Biochemist: The target is the right-handed parallel beta-helix repeat-containing protein from Cohnella rhizosphaerae.

Target sequence: MTHDVTIAGNDVGYDSKARGISVVGGEDVTIEGNSIQRTEMAGIYISVEKEWETADTKNITVQNNTIEHTGMRKSSDHPNILVYASHGKLDDITFEANTIKNAVNDGIGVWGDGDLGNIYFSKNVLSDSSKSPTNFKGGNIHLEGNTGF

Starting minibinder: MKYGIEIFAYSPDVLEIKIFDDDGNTVLIQVFSDGKVEVDQKAKDPEAFKVVLEKDENGKLTITVKN

Structure prediction before any mutation:
């Protein structure tokens, strides 16, 4: 059942109309050592959207990435990192040692009407968000050793 | 490099990774629970993406995109 896939060392964005790196349903994925900048939507998007009949989202690790200046689309409120659940379940999501800076909106957002379980943020460095550093509207949020939250 | 990476699953048996740009070029990678990997590239420019797949001694698959 585990796929154990790692998305590593990518240089993403550069005025892309898309999100940077996203998970929309699935499990056992690691996103590490990527540089994400200047995307119209969120730089990192971890979600479940049952409207598209995706699987639930579980065991996602996002570590040692740099996310800078994303969410540029004026009609969007996307943060640099968005965790979003729509009519599905999302659990065991970990963000560790990421650099999250210069967001056009909030630095990090967690919201949606789905089942938002455990979400861990540790050792991340957040700075210079244009709106709030964080906007946690749901989920069981665990914080340890972060800067700028 | 104007591209994004989307990971998704409709079932526990297949994880799908789609790499795409704003110009209609895509690469779809399917990773099956038995470890099989299939790659389907549809691009107007066959040099739009260069996808590097590396598997370590433990079976961990690492995906890196060069553009």
């Amino acid at each position: 059942m585990t796929h154990d896939v790692t998305i590593a060392g990518n240089d993403v964005g550069y005025d892309s109309k898309a999100r940077g790196i996203s998970v929309v349903g699935g499990e056992d994925v690691t996103i590490e050592g990527n540089s994400i900048q200047r995307t119209e939507m969120a730089g990192i998007y971890i979600s479940v959207e049952k409207e598209w009949e995706t699987a639930d989202t579980k065991n996602i690790t996002v570590q040692n990435n740099t996310i800078e200046h994303t969410g540029m689309r004026k009609s969007s409120d996307h943060p640099n990192i968005l965790v979003y659940a729509s009519h599905g379940k999302l659990d065991d999501i970990t963000f560790e040692a990421n650099t999250i800076k210069n967001a056009v909106n909030d630095g990090i957002g967690v919201w949606g009407d789905g089942d938002l379980g455990n979400i861990y943020f540790s050792k991340n460095v957040l700075s210079d968000s244009s709106k709030s550093p964080t906007n946690f509207k749901g989920g069981n949020i665990h914080l340890e050793g972060n800067t700028g939250f | 490099m104007k591209y994004g990476i989307e990971i998704f699953a409709y079932s526990p048996d297949v994880l799908e990774i789609k790499i795409f740009d704003d110009d209609g070029n895509t690469v779809l990678i399917q990773v099956f629970s038995d470890g099989k990997v299939e790659v389907d590239q549809k691009a107007k420019d066959p040099e739009a993406f260069k996808v590097v797949l590396e598997k370590d001694e433990n079976g961990k698959l690492t995906i890196t995109v060069k553009n």

All structures and binding outcomes here are computed predictions, not measurements.

How does predicted binding shift, if at all, with Glu6Asp+Tyr10Ser+Pro12Glu+Ser33Asp?

Structural biologist: It shifts downward. Asp6 gains a hydrogen bond to target Ser22, and Glu12 and Asp33 rest against target Met1. However, Ser10 loses the tyrosine's packing on target Thr54, and position 12 loses its backbone hydrogen bond to target His3. Those losses may outweigh the gains, so we keep the starting sequence.

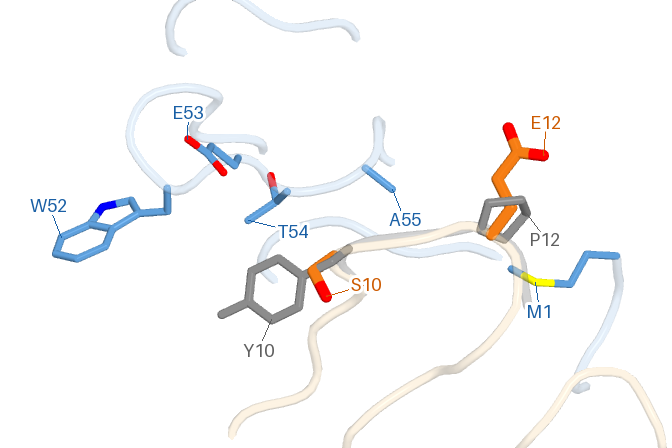
Tyr10Ser and Pro12Glu, with old side chains in gray, new ones in orange, and target residues including Met1 and Thr54 in blue. Only one of the repeated predictions is pictured each time, with dashes for its possible hydrogen bonds; the description keeps to bonds found in a majority of the models.

Biochemist: Is predicted binding gained or reduced with Gly4Asn+Phe8Lys+Ala9Ser+Leu15Met?

Structural biologist: Gained, and this becomes the parent sequence. Where glycine has no side chain to offer, Asn4 hydrogen-bonds to target Ser16 and packs against Ala18 and Arg19. Lys8 keeps target Val24 and also reaches Thr54. Ser9 preserves the backbone bonds to target Gly25 and Ala55, while Met15 keeps target Val5 and Val29 but releases His3. Asn4 is a plausible contributor, though no substitution is isolated.

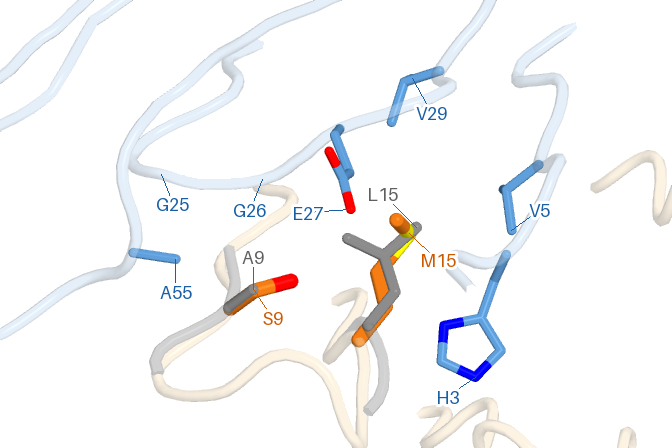
Ala9Ser and Leu15Met with target His3, Val5, Gly25, Val29 and Ala55.

Biochemist: Does Asn4Gln+Phe32Leu weaken the modelled interaction?

Structural biologist: Yes, it weakens it. Gln4 still lies against target Ala18 and Arg19 but loses the Ser16 hydrogen bond, perhaps because the extra methylene carries its amide too far. Leu32 gains a backbone bond to target His3, while binder Phe20 leaves target Ala18. Either substitution could be responsible.

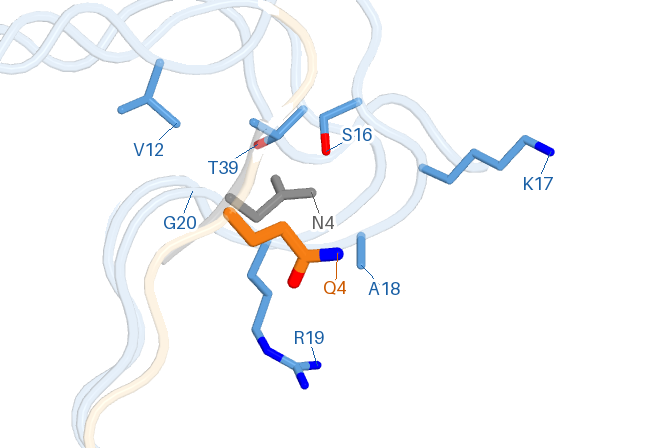
Asn4Gln with target Ser16, Ala18 and Arg19.

Biochemist: If the parent sequence acquires Tyr10Leu+Asp22Gln+Leu61Thr+Thr64Asp, which way is binding expected to move?

Structural biologist: Sharply downward, with no reliable placement of the binder, so the new contacts are unknown. In the parent, Tyr10 touches target Thr54, Asp22 bonds to the backbone of target Lys17, and Leu61 and Thr64 sit in a strand bonded to target Asp4, Thr6 and Ala8. Aspartate is a poor strand former and might unsettle that pairing.

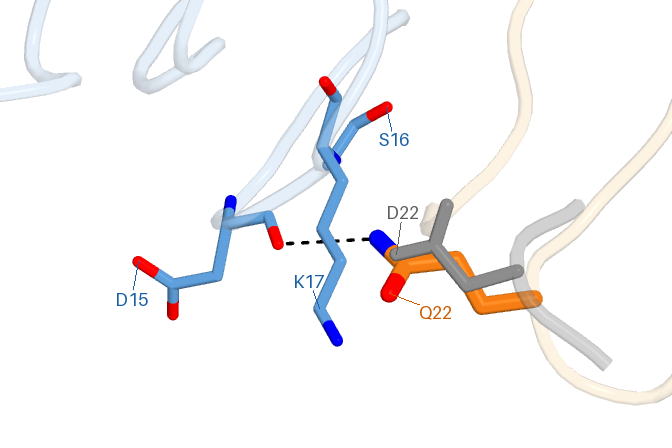
Asp22Gln with target Asp15, Ser16 and Lys17.

Biochemist: What shift is predicted for Asn4Asp+Phe32Tyr?

Structural biologist: Essentially none, so the parent stays. Asp4 is about the size of asparagine and keeps both the hydrogen bond to target Ser16 and the packing on Ala18 and Arg19. That suggests reach matters more than charge here. Tyr32, like phenylalanine, only grazes target His3.

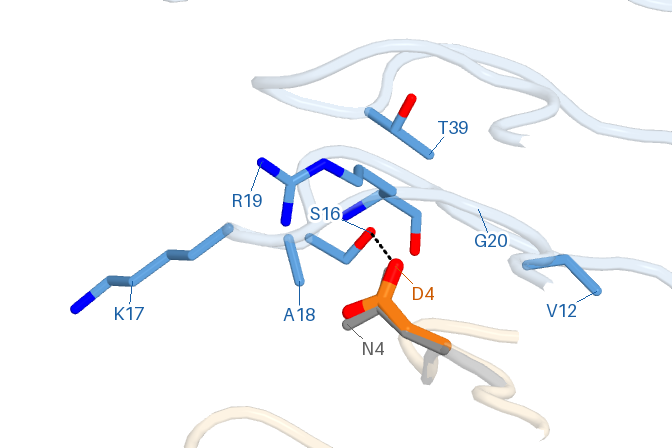
Asn4Asp with target Ser16, Ala18 and Arg19.

Biochemist: Does Phe32Tyr alone gain or lose predicted binding?

Structural biologist: Neither. Both rings merely brush target His3, and the added hydroxyl finds no target partner. A hydrogen bond appears between binder Lys60 and target Thr6, without evident benefit. This also suggests that Asp4 is tolerated in its own right.

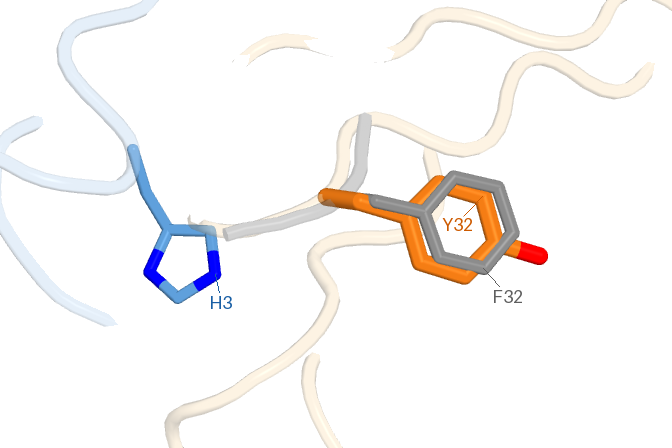
Phe32Tyr with target His3.

Biochemist: Is Lys2Ile+Leu61Phe expected to weaken the interaction?

Structural biologist: Yes, severely. Ile2 still touches target Ser16, and Phe61 keeps the backbone bonds to target Asp4 and Thr6 while adding contact with His3. Elsewhere, binder Met1 loses its backbone pairing with target Asp11 and Gly13, and binder Val31 leaves target Val5. Either the branched residue or the bulky ring may disturb the fit, but these contacts don't fully explain so large a drop.

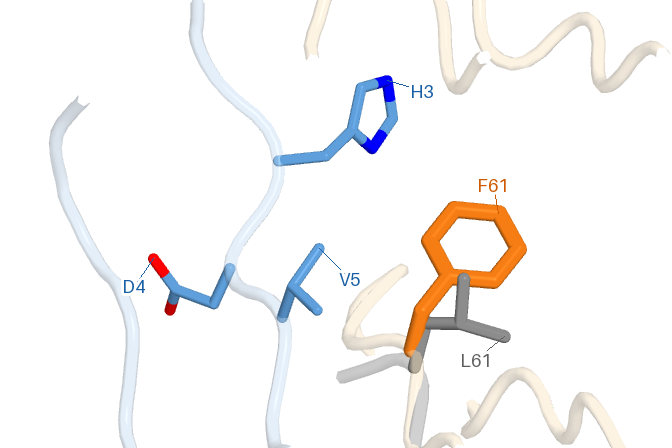
Leu61Phe with target His3, Asp4 and Val5.

Biochemist: Suppose the binder takes Met1Gly. Where does binding go?

Structural biologist: Upward, the prediction says, and this is the new parent sequence. Gly1 makes the same backbone bonds to target Asp11 and Gly13, and binder Lys2 now packs on target Tyr14 as well as Ser16. The substitution stands alone, so it earns the credit. Removing a side chain that the pairing doesn't need may let the terminus settle more easily.

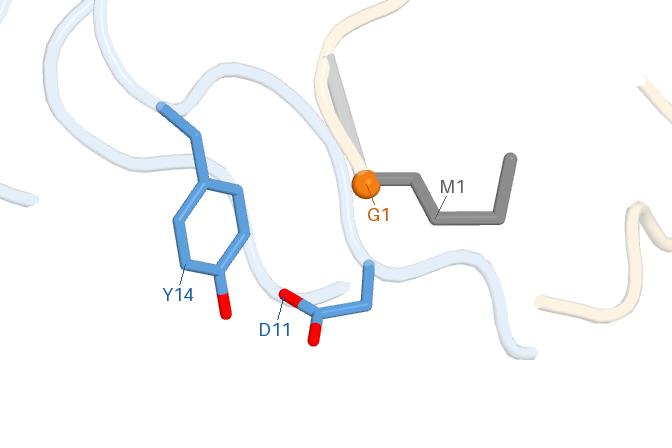
Met1Gly with target Asp11 and Tyr14.

Biochemist: How does computed binding shift with Lys2Tyr+Asp22Asn?

Structural biologist: It shifts downward. Tyr2 only skims target Gly13 and Tyr14, giving up lysine's packing on Tyr14 and Ser16. Asn22 keeps the backbone bond and packing at target Lys17 but loses Ser16. It also lacks the negative charge that could complement that lysine. Both changes may loosen the hold on this target loop.

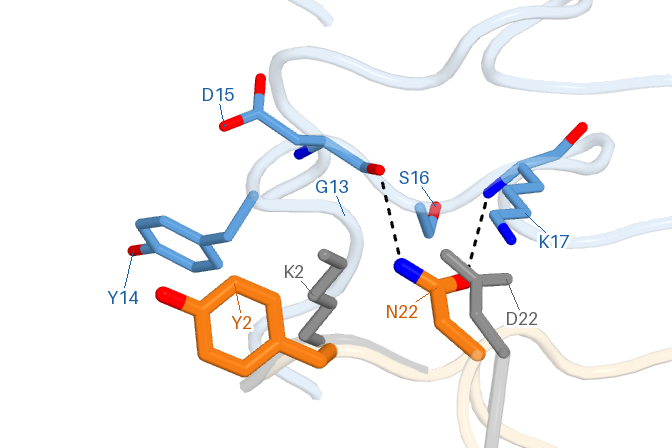
Lys2Tyr and Asp22Asn with the target loop from Gly13 to Lys17.

Biochemist: Is binding gained or reduced with Ile7Val?

Structural biologist: Neither; it's predicted to be unchanged, and we keep isoleucine. Valine still packs against the target's own Ile7 and Val23, and retains the backbone bonds to target Ser22 and Val24. Both residues are hydrophobic, beta-branched and comfortable in strands, which probably makes the missing carbon dispensable.

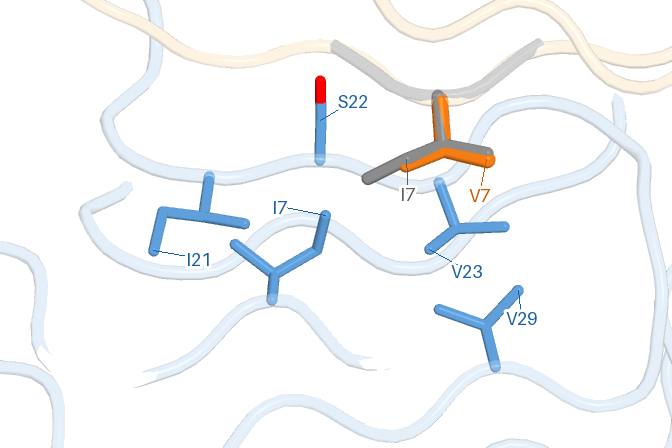
Binder Ile7Val with target Ile7, Ser22 and Val23.

Biochemist: Does Ser33Lys weaken the interaction?

Structural biologist: No, the modelled interaction is essentially unaffected. Ser33 sits in a loop with only glancing contact to target Thr2 and His3, and lysine finds no lasting partner. There seems little to lose here, and the parent stays.

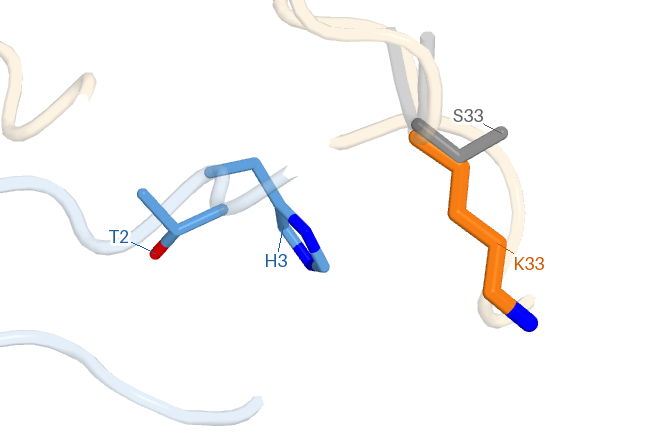
Ser33Lys with target Thr2 and His3.

Biochemist: If the parent takes Tyr3His+Tyr10Asn+Ser11Glu+Asp22Ser, which direction is predicted?

Structural biologist: Downward, most likely. The binder's new His3 keeps target Val12 but loses tyrosine's packing and hydrogen bond at Asp11. Ser22 hardly reaches target Lys17, where aspartate both packs and bonds. Asn10 trades target Thr54 for hydrogen bonds to the Trp52 and Glu53 backbone, and position 11 stays out of contact. The shorter side chains at 3 and 22 are reasonable suspects.

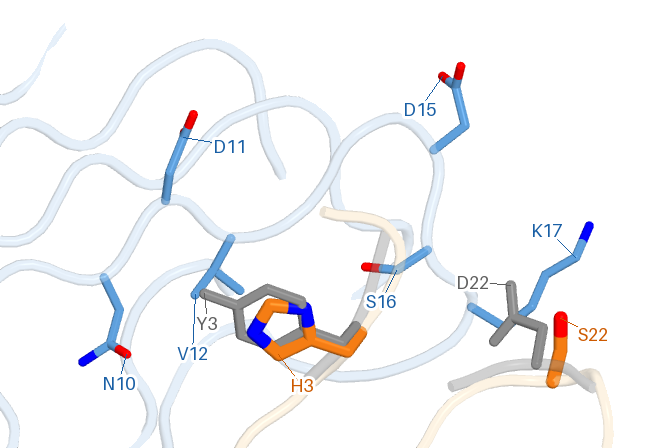
Tyr3His and Asp22Ser with target Asp11, Val12, Ser16 and Lys17.

Biochemist: What shift do you expect with Tyr3Lys+Ser9Trp+Val31Gln+Thr62Leu?

Structural biologist: A large downward one. Trp9 spreads over target Met1, His3, Gly26, Glu27 and Ala55, but Lys3 abandons target Asp11 and Val12 for Asn10 and Gly13. The binder's terminus slips too, with Gly1 now pairing with target Asp15. Gln31 exchanges hydrophobic target Val5 for His3, and Leu62 loses threonine's contact with target Thr6. Extra surface from tryptophan apparently cannot offset the disruption.

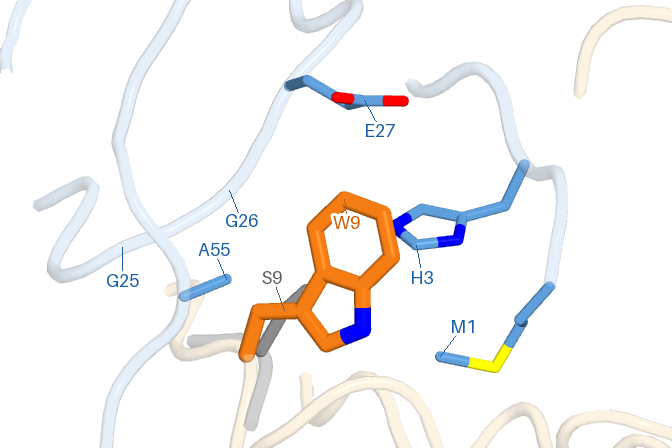
Ser9Trp with target Met1, His3, Gly26, Glu27 and Ala55.

Biochemist: Does Asp34Ser+Lys60Asn bring a predicted gain or a reduction?

Structural biologist: A gain, and it becomes the parent sequence. Lys60 rests on target Thr6, whereas Asn60 packs on target Asp4 and hydrogen-bonds to its backbone. Position 34 goes from no steady contact to a light touch on target His3, and binder Ser33 gains a backbone bond to that histidine. Together they seem to secure the target's N-terminal segment, though their shares can't be separated.

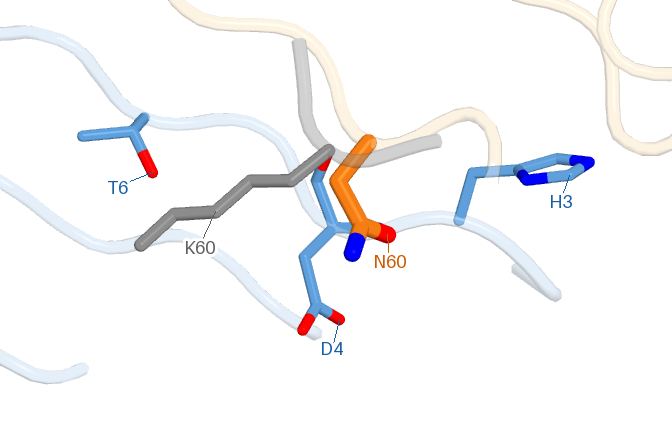
Lys60Asn with target His3, Asp4 and Thr6.

Biochemist: On this parent, does Phe32Tyr weaken the interaction?

Structural biologist: No, predicted binding is about the same. Either ring makes only marginal contact with target Met1 and His3, so the hydroxyl again appears to have nothing to add. Phenylalanine stays.

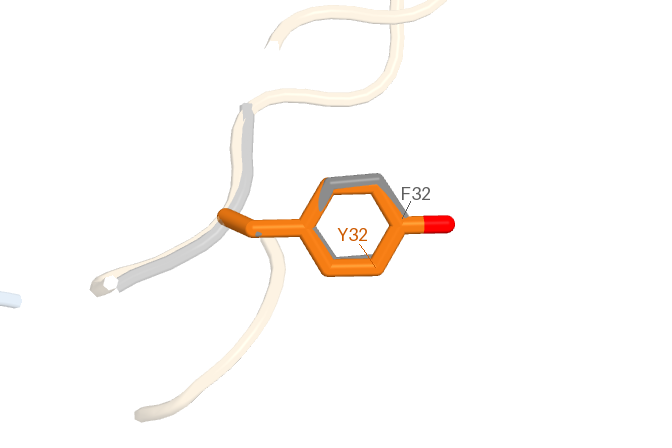
Phe32Tyr, with no target residue close enough to be drawn.

Biochemist: Where would modelled binding go with Asn4Asp+Ile5Glu+Tyr10Leu+Gly59Lys?

Structural biologist: Downward, most likely. Glu5 keeps the backbone bonds to target Gly20 and Ser22 but loses isoleucine's packing on target Ile7, Asn10 and Ile21. Leu10 loses target Thr54, and Lys59, like glycine, just brushes target His3. Asp4 keeps target Ser16, though not the bond to the Arg19 backbone. Since Asp4 is tolerated earlier, I suspect the charge placed by a hydrophobic patch at 5, or the missing ring at 10.

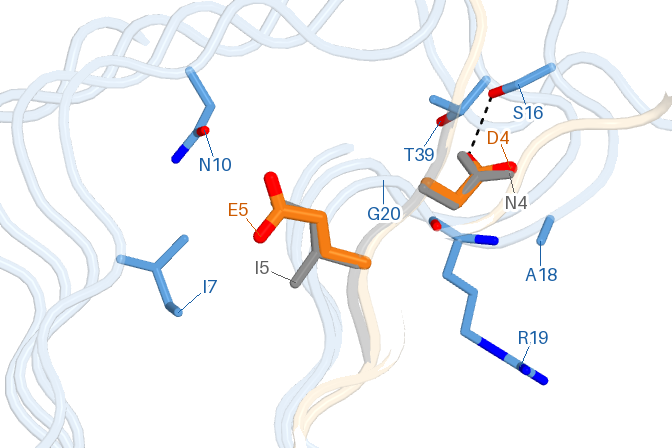
Asn4Asp and Ile5Glu with target Ile7, Asn10, Ser16 and Arg19.

Biochemist: How does predicted binding shift with Ile7Ala+Ile63Thr?

Structural biologist: It shifts downward. Ala7 still touches target Val23 and keeps its backbone bonds, as Thr63 does with target Thr6 and Ala8. Yet both lose their packing on target Ile7. Valine at binder position 7 preserves that contact, so the likely lesson is that strand pairing needs hydrophobic bulk alongside it.

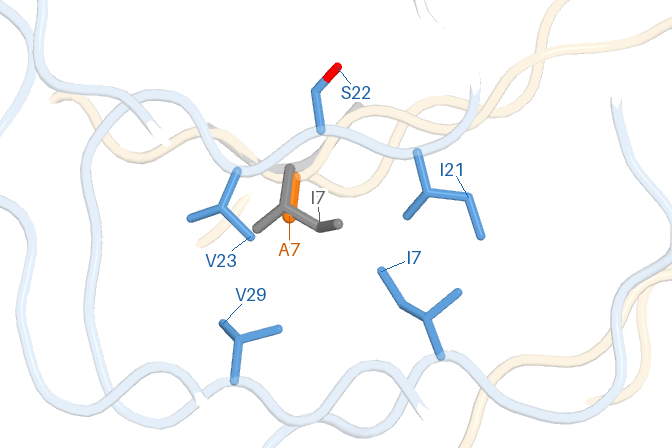
Binder Ile7Ala with target Ile7, Ile21 and Val23.

Biochemist: Which design comes out best, and what does this target want?

Structural biologist: The best carries Met1Gly+Gly4Asn+Phe8Lys+Ala9Ser+Leu15Met+Asp34Ser+Lys60Asn. Its modelled interface is confident, and its predicted binding is far better than the start's.

Final sequence: GKYNIEIKSYSPDVMEIKIFDDDGNTVLIQVFSSGKVEVDQKAKDPEAFKVVLEKDENGNLTITVKN

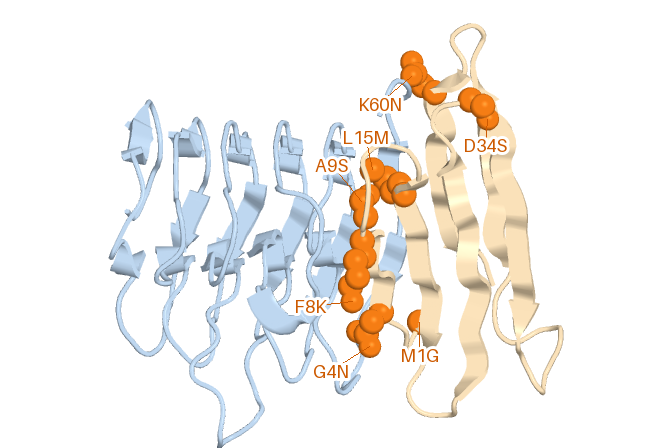
The whole final complex, with the target pale blue, the binder pale orange, and side chains that differ from the start as orange spheres.

Structural biologist: The predictions favor a binder that pairs backbone with two stretches of the target. Binder residues 5 to 9 run along target Gly20 to Gly25, and binder residues 61 to 65 along target Asp4 to Asn10. Hydrophobic side chains support that pairing: Ile5, Ile63 and isoleucine or valine at 7 cover target Ile7, while Met15, Ile17 and Val31 meet target Val5.

Around that core, they favor glycine at binder position 1 and short polar side chains that reach their partners: asparagine or aspartate at 4 for target Ser16, Asp22 for target Lys17, and Asn60 for target Asp4. Lys2, Tyr3 and Tyr10 are worth keeping, while the binder tolerates Tyr32 or Lys33.

They argue against small or charged replacements in the hydrophobic core, a longer side chain at 4, and bulky rings at 9 or 61. Those warnings come from combined substitutions, so each is an inference. Above all, avoid adding new contacts at the expense of the existing backbone pairing and the packing around it.